# Antibody Fv design against a ribosome-associated protein from Micrococcaceae

Target sequence: MLVGDNRGMSTKSETLAIRDDMIRLGQALKLANVVEDGVEAREAIQAGDIQVNGETETRRGRQLHAGDVITIPELNLDLRIETA

Starting Fv: VH: QVQLVQSGAEVKKPGSSVKVSCKASGGSIRNIAISWVRQAPGQGLEWMGWIAPIIGLTNYAQKFQGRVIITADESSNTAYMELNSLKSEDTAVYYCAKLGDNDLNDDSDDESAGLLIWGQGTMVTVSS VL: DIVLTQTPLSLPVSLGDQASISCRSSQSIKPIFGNTRVHWYLQKPGQSPKLLIYKVSNRASGVPDRFSGSGSGTDFTLKISRVEAEDLGVYFCSQGDGFFSYTFGAGTKLELK

Backbone model:
Amino acid sequence: MLVGDNRGMSTKSETLAIRDDMIRLGQALKLANVVEDGVEAREAIQAGDIQVNGETETRRGRQLHAGDVITIPELNLDLRIETA
Amino acid sequence: QVQLVQSGAEVKKPGSSVKVSCKASGGSIRNIAISWVRQAPGQGLEWMGWIAPIIGLTNYAQKFQGRVIITADESSNTAYMELNSLKSEDTAVYYCAKLGDNDLNDDSDDESAGLLIWGQGTMVTVSS
Amino acid sequence: DIVLTQTPLSLPVSLGDQASISCRSSQSIKPIFGNTRVHWYLQKPGQSPKLLIYKVSNRASGVPDRFSGSGSGTDFTLKISRVEAEDLGVYFCSQGDGFFSYTFGAGTKLELK
Repeated sequence: MLVGDNRGMSTKSETLAIRDDMIRLGQALKLANVVEDGVEAREAIQAGDIQVNGETETRRGRQLHAGDVITIPELNLDLRIETA
Repeated sequence: QVQLVQSGAEVKKPGSSVKVSCKASGGSIRNIAISWVRQAPGQGLEWMGWIAPIIGLTNYAQKFQGRVIITADESSNTAYMELNSLKSEDTAVYYCAKLGDNDLNDDSDDESAGLLIWGQGTMVTVSS
Repeated sequence: DIVLTQTPLSLPVSLGDQASISCRSSQSIKPIFGNTRVHWYLQKPGQSPKLLIYKVSNRASGVPDRFSGSGSGTDFTLKISRVEAEDLGVYFCSQGDGFFSYTFGAGTKLELK
């Protein structure tokens, strides 16, 4: 599903279709190439640069399930978790 | 450590398609992200796109959008790059390369970025 | 959309020389999560490229300390303090600006005089 998001400057929305019933936040960011390594994932999350379902998330082990949305304001990007 | 081994050289006619394979060993293709980069003879490097197989996400450079299809097959542990409507300027060595030094299921403090592990390259020649 | 311009395109040296390679971007490369995503690769004759420097100044595993990188904004530099024979080849800078975009410079050939 292509979803246009009109929050201020057009936010890009992509779907992460996971095959397991869960993915951890740090893994999702690495997978999507939002971060380039595990240190960057940890630092970005701990600095409060990442939101889950509209709330800042500071735990890189946060479990994500279908329907969860990761928001990365610095990249103007939303990543929606869905089942494959 | 993951290693990437690519299929052999190919000679193609203009207008046809090529599908280059990139077999992973030492790790599962499912858990890594793969980029494709090409290099025309005597020229520099040109990024084509990437795939993250576990989430089914692909991204293509705008230049190749509509002509390139990047896929992965977990059962054979192999990624593929297909380039359609070949032209003589598509003559190049095609590389697959692994992004970062991380496994998708590894929540570690690894630190390395960019294209860390490269396949050996596949020469594709497009001529009549 | 970002163009990386490397200078020089050919850099003849004697072994033991210091070498300096410039990579200039058409736009300022903004840090993402505090990291500037500019990387350097070395491609030796007949080989695949290999990562040399990541995030401007970090040496990849196994890269000797005679290699150093620096820069910010639009200007990035790779230096080799004492060129050895195994350093000969073509050096490429690259940038990634977030989710999907990567570009490379045209390369600098480091070769013997």

The site spanned the target's helical residues around Lys30, Leu31 and Glu40, the Asn33–Asp37 loop, and neighboring stretches around Arg19 and Leu75. CDR-H2 lay near Leu16 and Leu31, CDR-H3 ran past Lys30, Asp37 and Arg42, and CDR-L1 faced Val34, Glu40 and Ile72.

Antibody residues are marked HC (heavy chain) or LC (light chain) and numbered sequentially along each chain; unmarked residues belong to the target. All structures and binding outcomes here were predicted by computation, and none was measured experimentally.

## 1. HC Gly56→Ser

HC Gly56→Ser ranked higher than the starting design. The glycine, in CDR-H2, had made no lasting contact with the target, whereas the serine packed against Ala17. A small side chain may have filled spare room beside this target strand, or made the loop less flexible. The mutant became the running best.

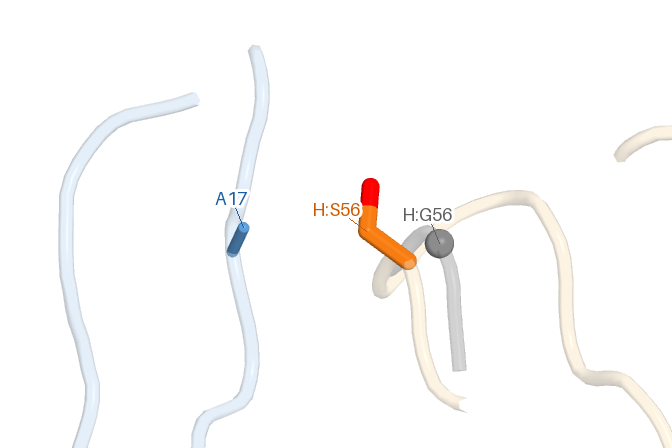
HC Gly56→Ser beside Ala17, with the old side chain in gray, the new one in orange and target residues in blue. Here and below, any dashes link polar atoms that lie close in one sampled model; a bond that most other predictions lack is treated as absent in the text.

## 2. HC Ile54→Leu

HC Ile54→Leu ranked level with the running best. The CDR-H2 isoleucine had only grazed Ala17, Ile18 and Leu31. Leucine, the same size but branched farther from the backbone, packed on Leu31 and formed a main-chain hydrogen bond with Arg19. The closer contact brought no clear benefit, and the change was not kept.

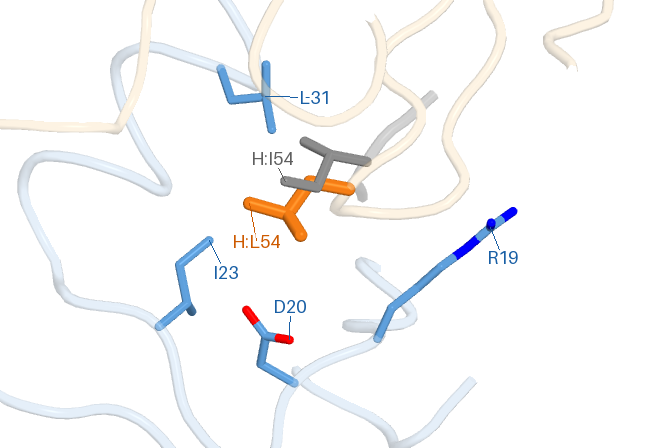
HC Ile54→Leu with Arg19, Asp20, Ile23 and Leu31.

## 3. LC Phe33→Leu

LC Phe33→Leu was disfavored by the calculation. This CDR-L1 phenylalanine sat in a largely hydrophobic pocket formed by Val34, Val35, Glu40, Ala44, Asp49, Ile50, Ile72 and Glu74. Leucine kept the backbone hydrogen bond to Glu74 but packed only on Ala44, Asp49 and Ile72. It probably left part of the pocket unfilled, and phenylalanine was retained.

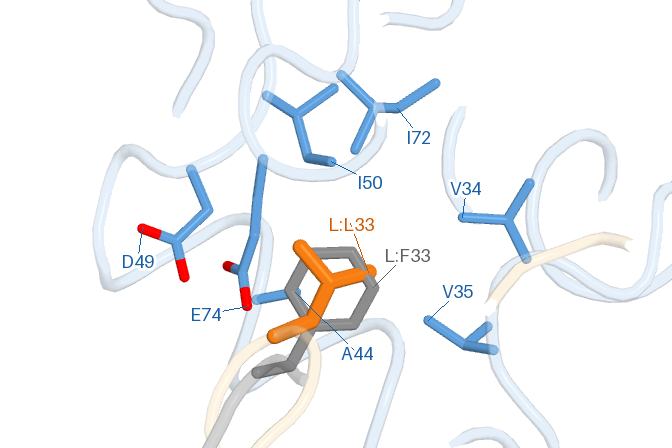
LC Phe33→Leu among Val34, Val35, Ala44, Asp49, Ile50, Ile72 and Glu74.

## 4. LC Phe33→Tyr

LC Phe33→Tyr was expected to reduce affinity sharply. Tyrosine packed on Val35, Ala44 and Asp49 but lost the rest of the pocket and the hydrogen bond to Glu74. Nearby, LC Ile32 left Leu75, and LC Asn35 lost its hydrogen bond to Glu40. A hydroxyl needs both space and a polar partner, and the pocket may have offered neither. The running best stood.

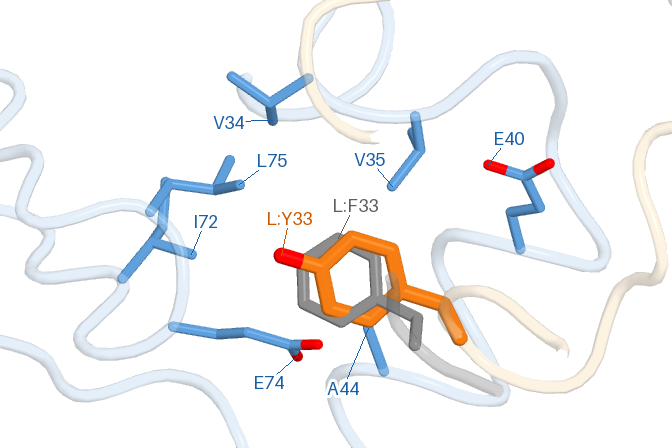
LC Phe33→Tyr with Val34, Val35, Glu40, Ala44, Ile72, Glu74 and Leu75.

## 5. HC Arg30→Ser

HC Arg30→Ser was superior by the score. The CDR-H1 arginine had placed a positive charge close to Arg19. Serine made no persistent target contact, so relief of that repulsion was the likely benefit. HC Ile54 now packed on Arg19, although HC Ser56 lost Ala17 and HC Asp107 lost a backbone hydrogen bond to Arg60. The change joined HC Ser56 in the running best.

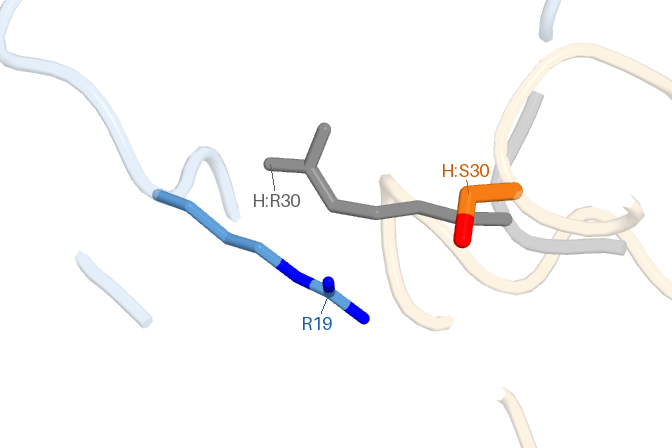
HC Arg30→Ser and the target's Arg19.

## 6. HC Ile54→Leu + HC Leu104→Ile

HC Ile54→Leu + HC Leu104→Ile was expected to enhance affinity. HC Leu54 packed on Arg19 and Leu31, as the isoleucine had. In CDR-H3, HC Ile104 kept the contact with Gln27 but gave up Leu31, which HC Ala52 now touched.

The swaps may have improved the hydrophobic fit around Leu31. HC Leu54 alone had been neutral, but that was with HC Arg30 still present, so neither change could be credited separately. Both were carried forward.

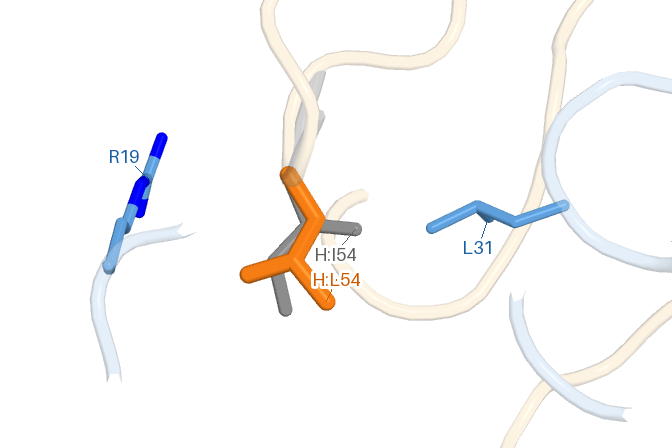
HC Ile54→Leu, one of this mutant's two changes, with Arg19 and Leu31.

## 7. HC Ser112→Gly

HC Ser112→Gly left the ranking essentially unchanged. This CDR-H3 position hydrogen-bonded to Asp37 through its backbone, and glycine did the same, suggesting that the serine side chain mattered little. HC Glu111 no longer sat near the like charge of Asp37, but no advantage followed. Serine stayed.

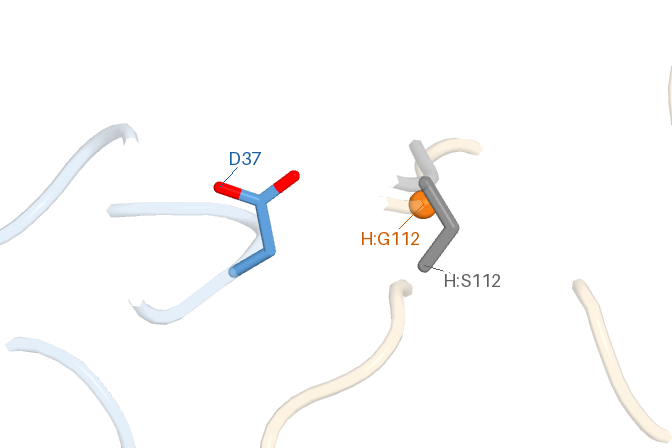
HC Ser112→Gly next to Asp37.

## 8. HC Pro53→Leu

The calculation had no preference between HC Pro53→Leu and the running best. The CDR-H2 proline had made a backbone hydrogen bond to Arg19, while leucine had no regular target contact. HC Asn102 also lost its hydrogen bond to the Lys30 backbone. The contacts did not explain why these losses were tolerated, and the change was not adopted.

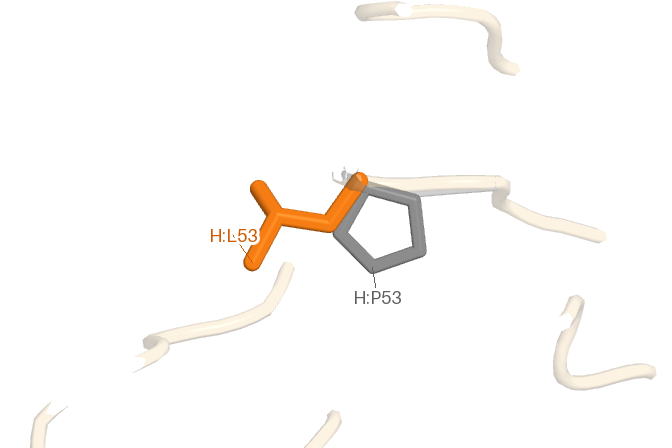
HC Pro53→Leu, with no target residue near enough to be drawn.

## 9. HC Ala52→Ile

HC Ala52→Ile ranked far lower. Alanine had packed on Leu31, and isoleucine extended to Ala32 and Asn33 as well. However, HC Trp50 lost its packing on those same residues, and HC Pro53 lost its hydrogen bond to Arg19. The branched side chain seemed to crowd a tight part of CDR-H2, gaining contacts at its neighbors' expense. Alanine was kept.

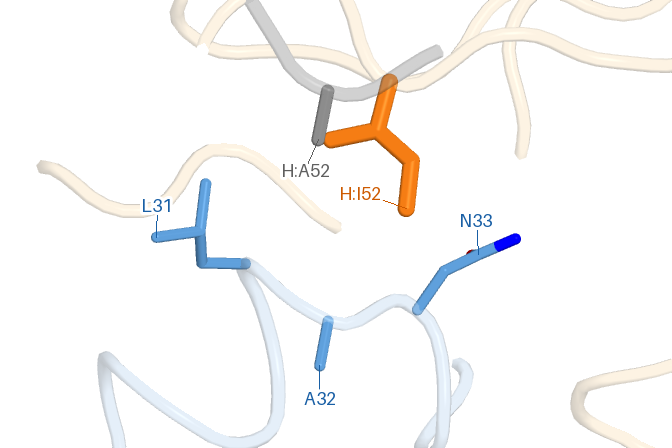
HC Ala52→Ile against Leu31, Ala32 and Asn33.

## 10. HC Asp109→Glu

HC Asp109→Glu was neither superior nor inferior by the score. The longer CDR-H3 side chain preserved the salt bridge with Arg42 and added packing against it. Either acid apparently reached this flexible arginine equally well, and aspartate remained in the running best.

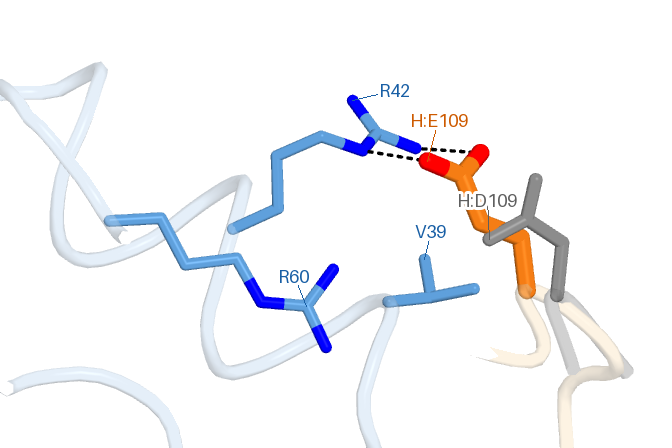
HC Asp109→Glu with Val39, Arg42 and Arg60.

## 11. HC Ala52→Asn + LC Asn35→Pro

HC Ala52→Asn + LC Asn35→Pro was strongly disfavored by the calculation. HC Asn52 still packed on Leu31 and added a hydrogen bond to its backbone. Yet HC Trp50 lost Ala32, and the backbone bonds from HC Pro53 to Arg19 and HC Ile55 to Ala17 disappeared, resembling the disturbance seen with HC Ile52.

In CDR-L1, proline, which cannot donate a hydrogen bond, only packed on Glu40 where asparagine had bonded to it. Either change or both could have been responsible, and neither was kept.

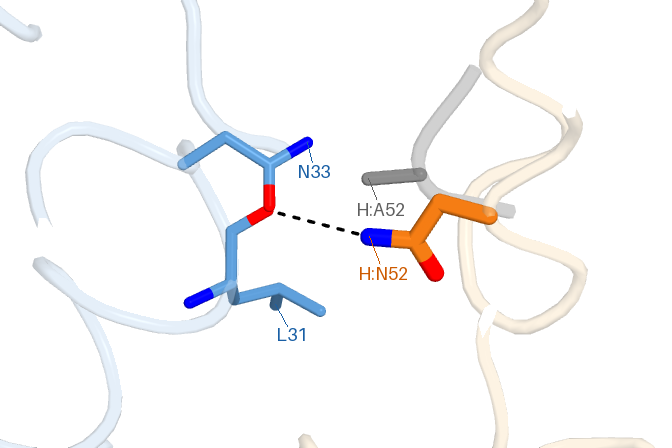
HC Ala52→Asn, the heavy-chain change of this pair, with Leu31 and Asn33.

## 12. LC Phe33→Tyr

LC Phe33→Tyr, now made on the updated running best, was again far inferior by the score. Tyrosine held Val34, Val35, Ala44 and Asp49 but lost Glu40, Ile50, Ile72 and Glu74. New contacts from LC Asn35 to Glu43 and LC Lys55 to Glu40 did not compensate. The repeat supported a poor fit between tyrosine and the pocket, and phenylalanine stayed.

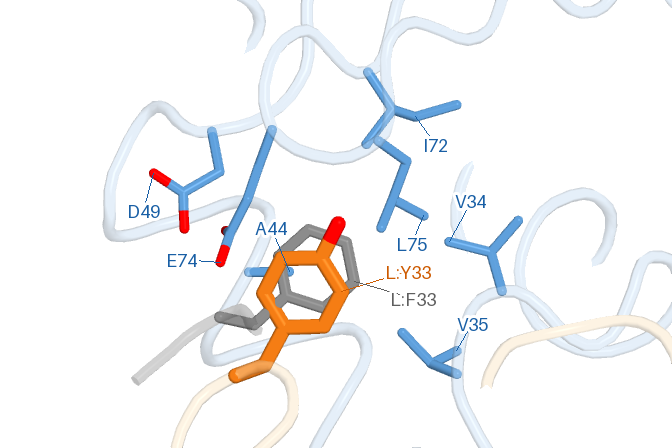
LC Phe33→Tyr with Val34, Val35, Ala44, Asp49, Ile72, Glu74 and Leu75.

## 13. LC Gly98→Tyr

LC Gly98→Tyr was predicted to reduce affinity. The CDR-L3 glycine had just brushed Asn33, whereas tyrosine packed on Val34, Leu75 and Leu77. Meanwhile HC Trp50 lost Asn33, HC Ala52 lost Leu31 and HC Leu54 lost Arg19. The large ring may have shifted the target against CDR-H2, outweighing its own hydrophobic contacts. The change was discarded.

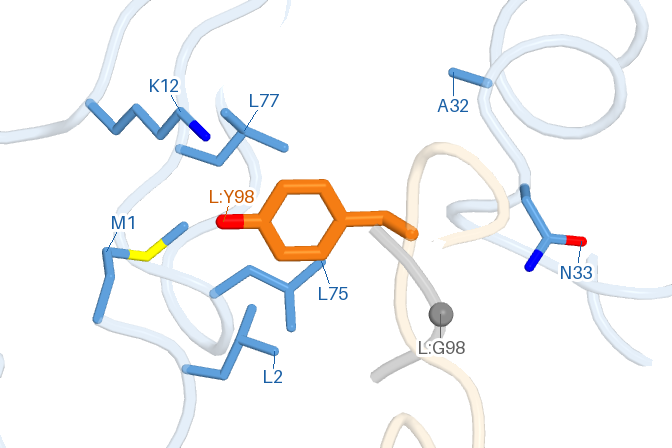
LC Gly98→Tyr with nearby target residues, including Asn33, Leu75 and Leu77.

## 14. HC Asp101→Ser + HC Ala113→Leu

HC Asp101→Ser + HC Ala113→Leu ranked about the same as the running best. Like the aspartate, HC Ser101 packed on Asp37 and formed a main-chain hydrogen bond with Glu36. HC Leu113 kept the packing on Glu36 and added a backbone bond to Asp37. CDR-H3 appeared to hold this acidic loop largely through its backbone, though opposing effects of the changes could not be excluded. Neither was carried forward.

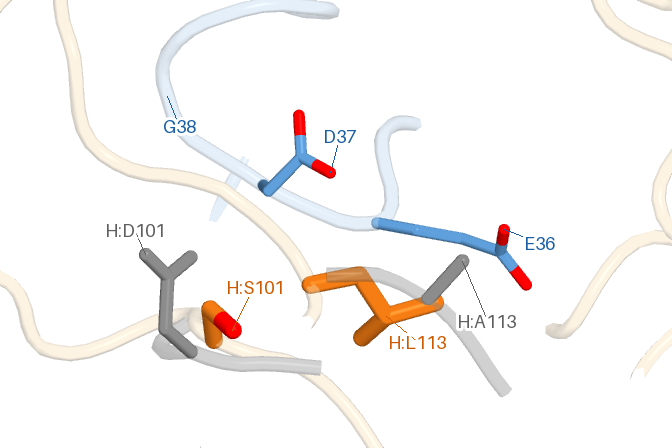
HC Asp101→Ser + HC Ala113→Leu beside Glu36, Asp37 and Gly38.

## 15. LC Asp97→Leu

LC Asp97→Leu ranked lower. The CDR-L3 aspartate had packed on Leu75, and leucine reached Val34 too. LC Phe33 lost Val34, however, and the hydrogen bonds from HC Pro53 to Arg19 and HC Asn102 to the Val35 backbone were also lost. Leucine suited these nonpolar neighbors chemically, but it may have competed with the phenylalanine for space. Aspartate was retained.

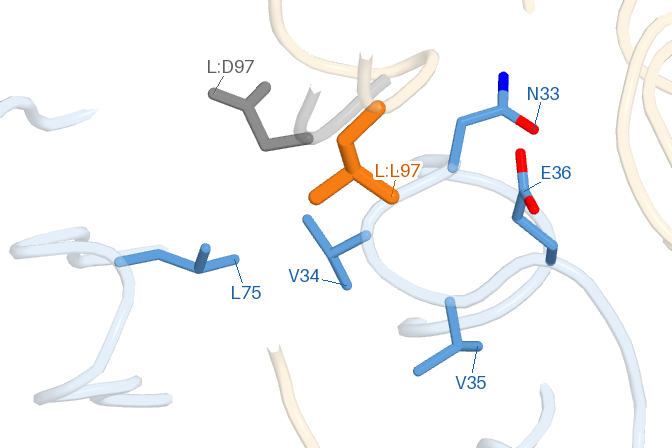
LC Asp97→Leu with Asn33, Val34, Val35, Glu36 and Leu75.

## The final design

The best design overall was mutant 6, carrying HC Arg30→Ser + HC Ile54→Leu + HC Gly56→Ser + HC Leu104→Ile. It ranked far higher than the start, and its interface was predicted with confidence.

Final Fv: VH: QVQLVQSGAEVKKPGSSVKVSCKASGGSISNIAISWVRQAPGQGLEWMGWIAPLISLTNYAQKFQGRVIITADESSNTAYMELNSLKSEDTAVYYCAKLGDNDINDDSDDESAGLLIWGQGTMVTVSS VL: DIVLTQTPLSLPVSLGDQASISCRSSQSIKPIFGNTRVHWYLQKPGQSPKLLIYKVSNRASGVPDRFSGSGSGTDFTLKISRVEAEDLGVYFCSQGDGFFSYTFGAGTKLELK

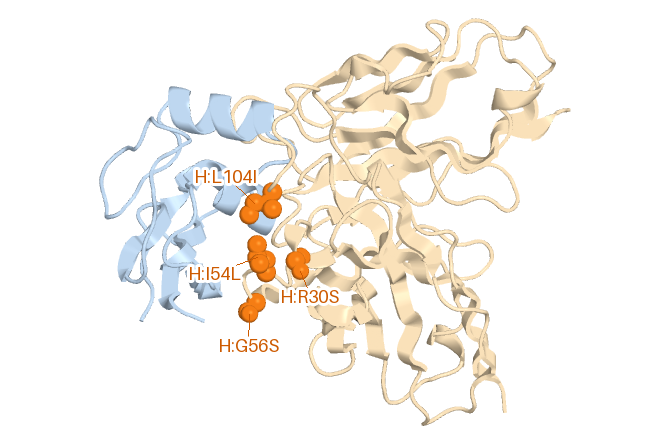
The final complex, with the target in pale blue, the Fv in pale orange and side chains that differ from the start as orange spheres.

## What the predictions favor at this site

The predictions favored phenylalanine at LC 33, in the pocket lined by Val34, Val35, Ile50 and Ile72. Around Leu31 they favored a small HC Ala52 beside HC Trp50, with aliphatic HC Leu54 and HC Ile55. Isoleucine at HC 104 was favored together with HC Leu54. Serine was preferred over glycine at HC 56, although its Ala17 contact did not persist, and over arginine at HC 30, near Arg19.

The modelled polar contacts paired HC Glu74 with Arg19, HC Asp109 with Arg42, and LC Asn35, LC Arg37 and LC His39 with the acidic Glu36 and Glu40 patch. Of these, only HC 109 was varied alone, and either acid served. CDR-H3 bonded to Lys30, Glu36 and Asp37 mainly through its backbone, and tolerated the changes tried at HC 101, 112 and 113.

The predictions argued against a positive charge near Arg19, leucine or tyrosine at LC 33, and added bulk at HC 52 or LC 98. Leucine at LC 97 was also disfavored. At those last three positions, new hydrophobic contacts came with the loss of established ones nearby.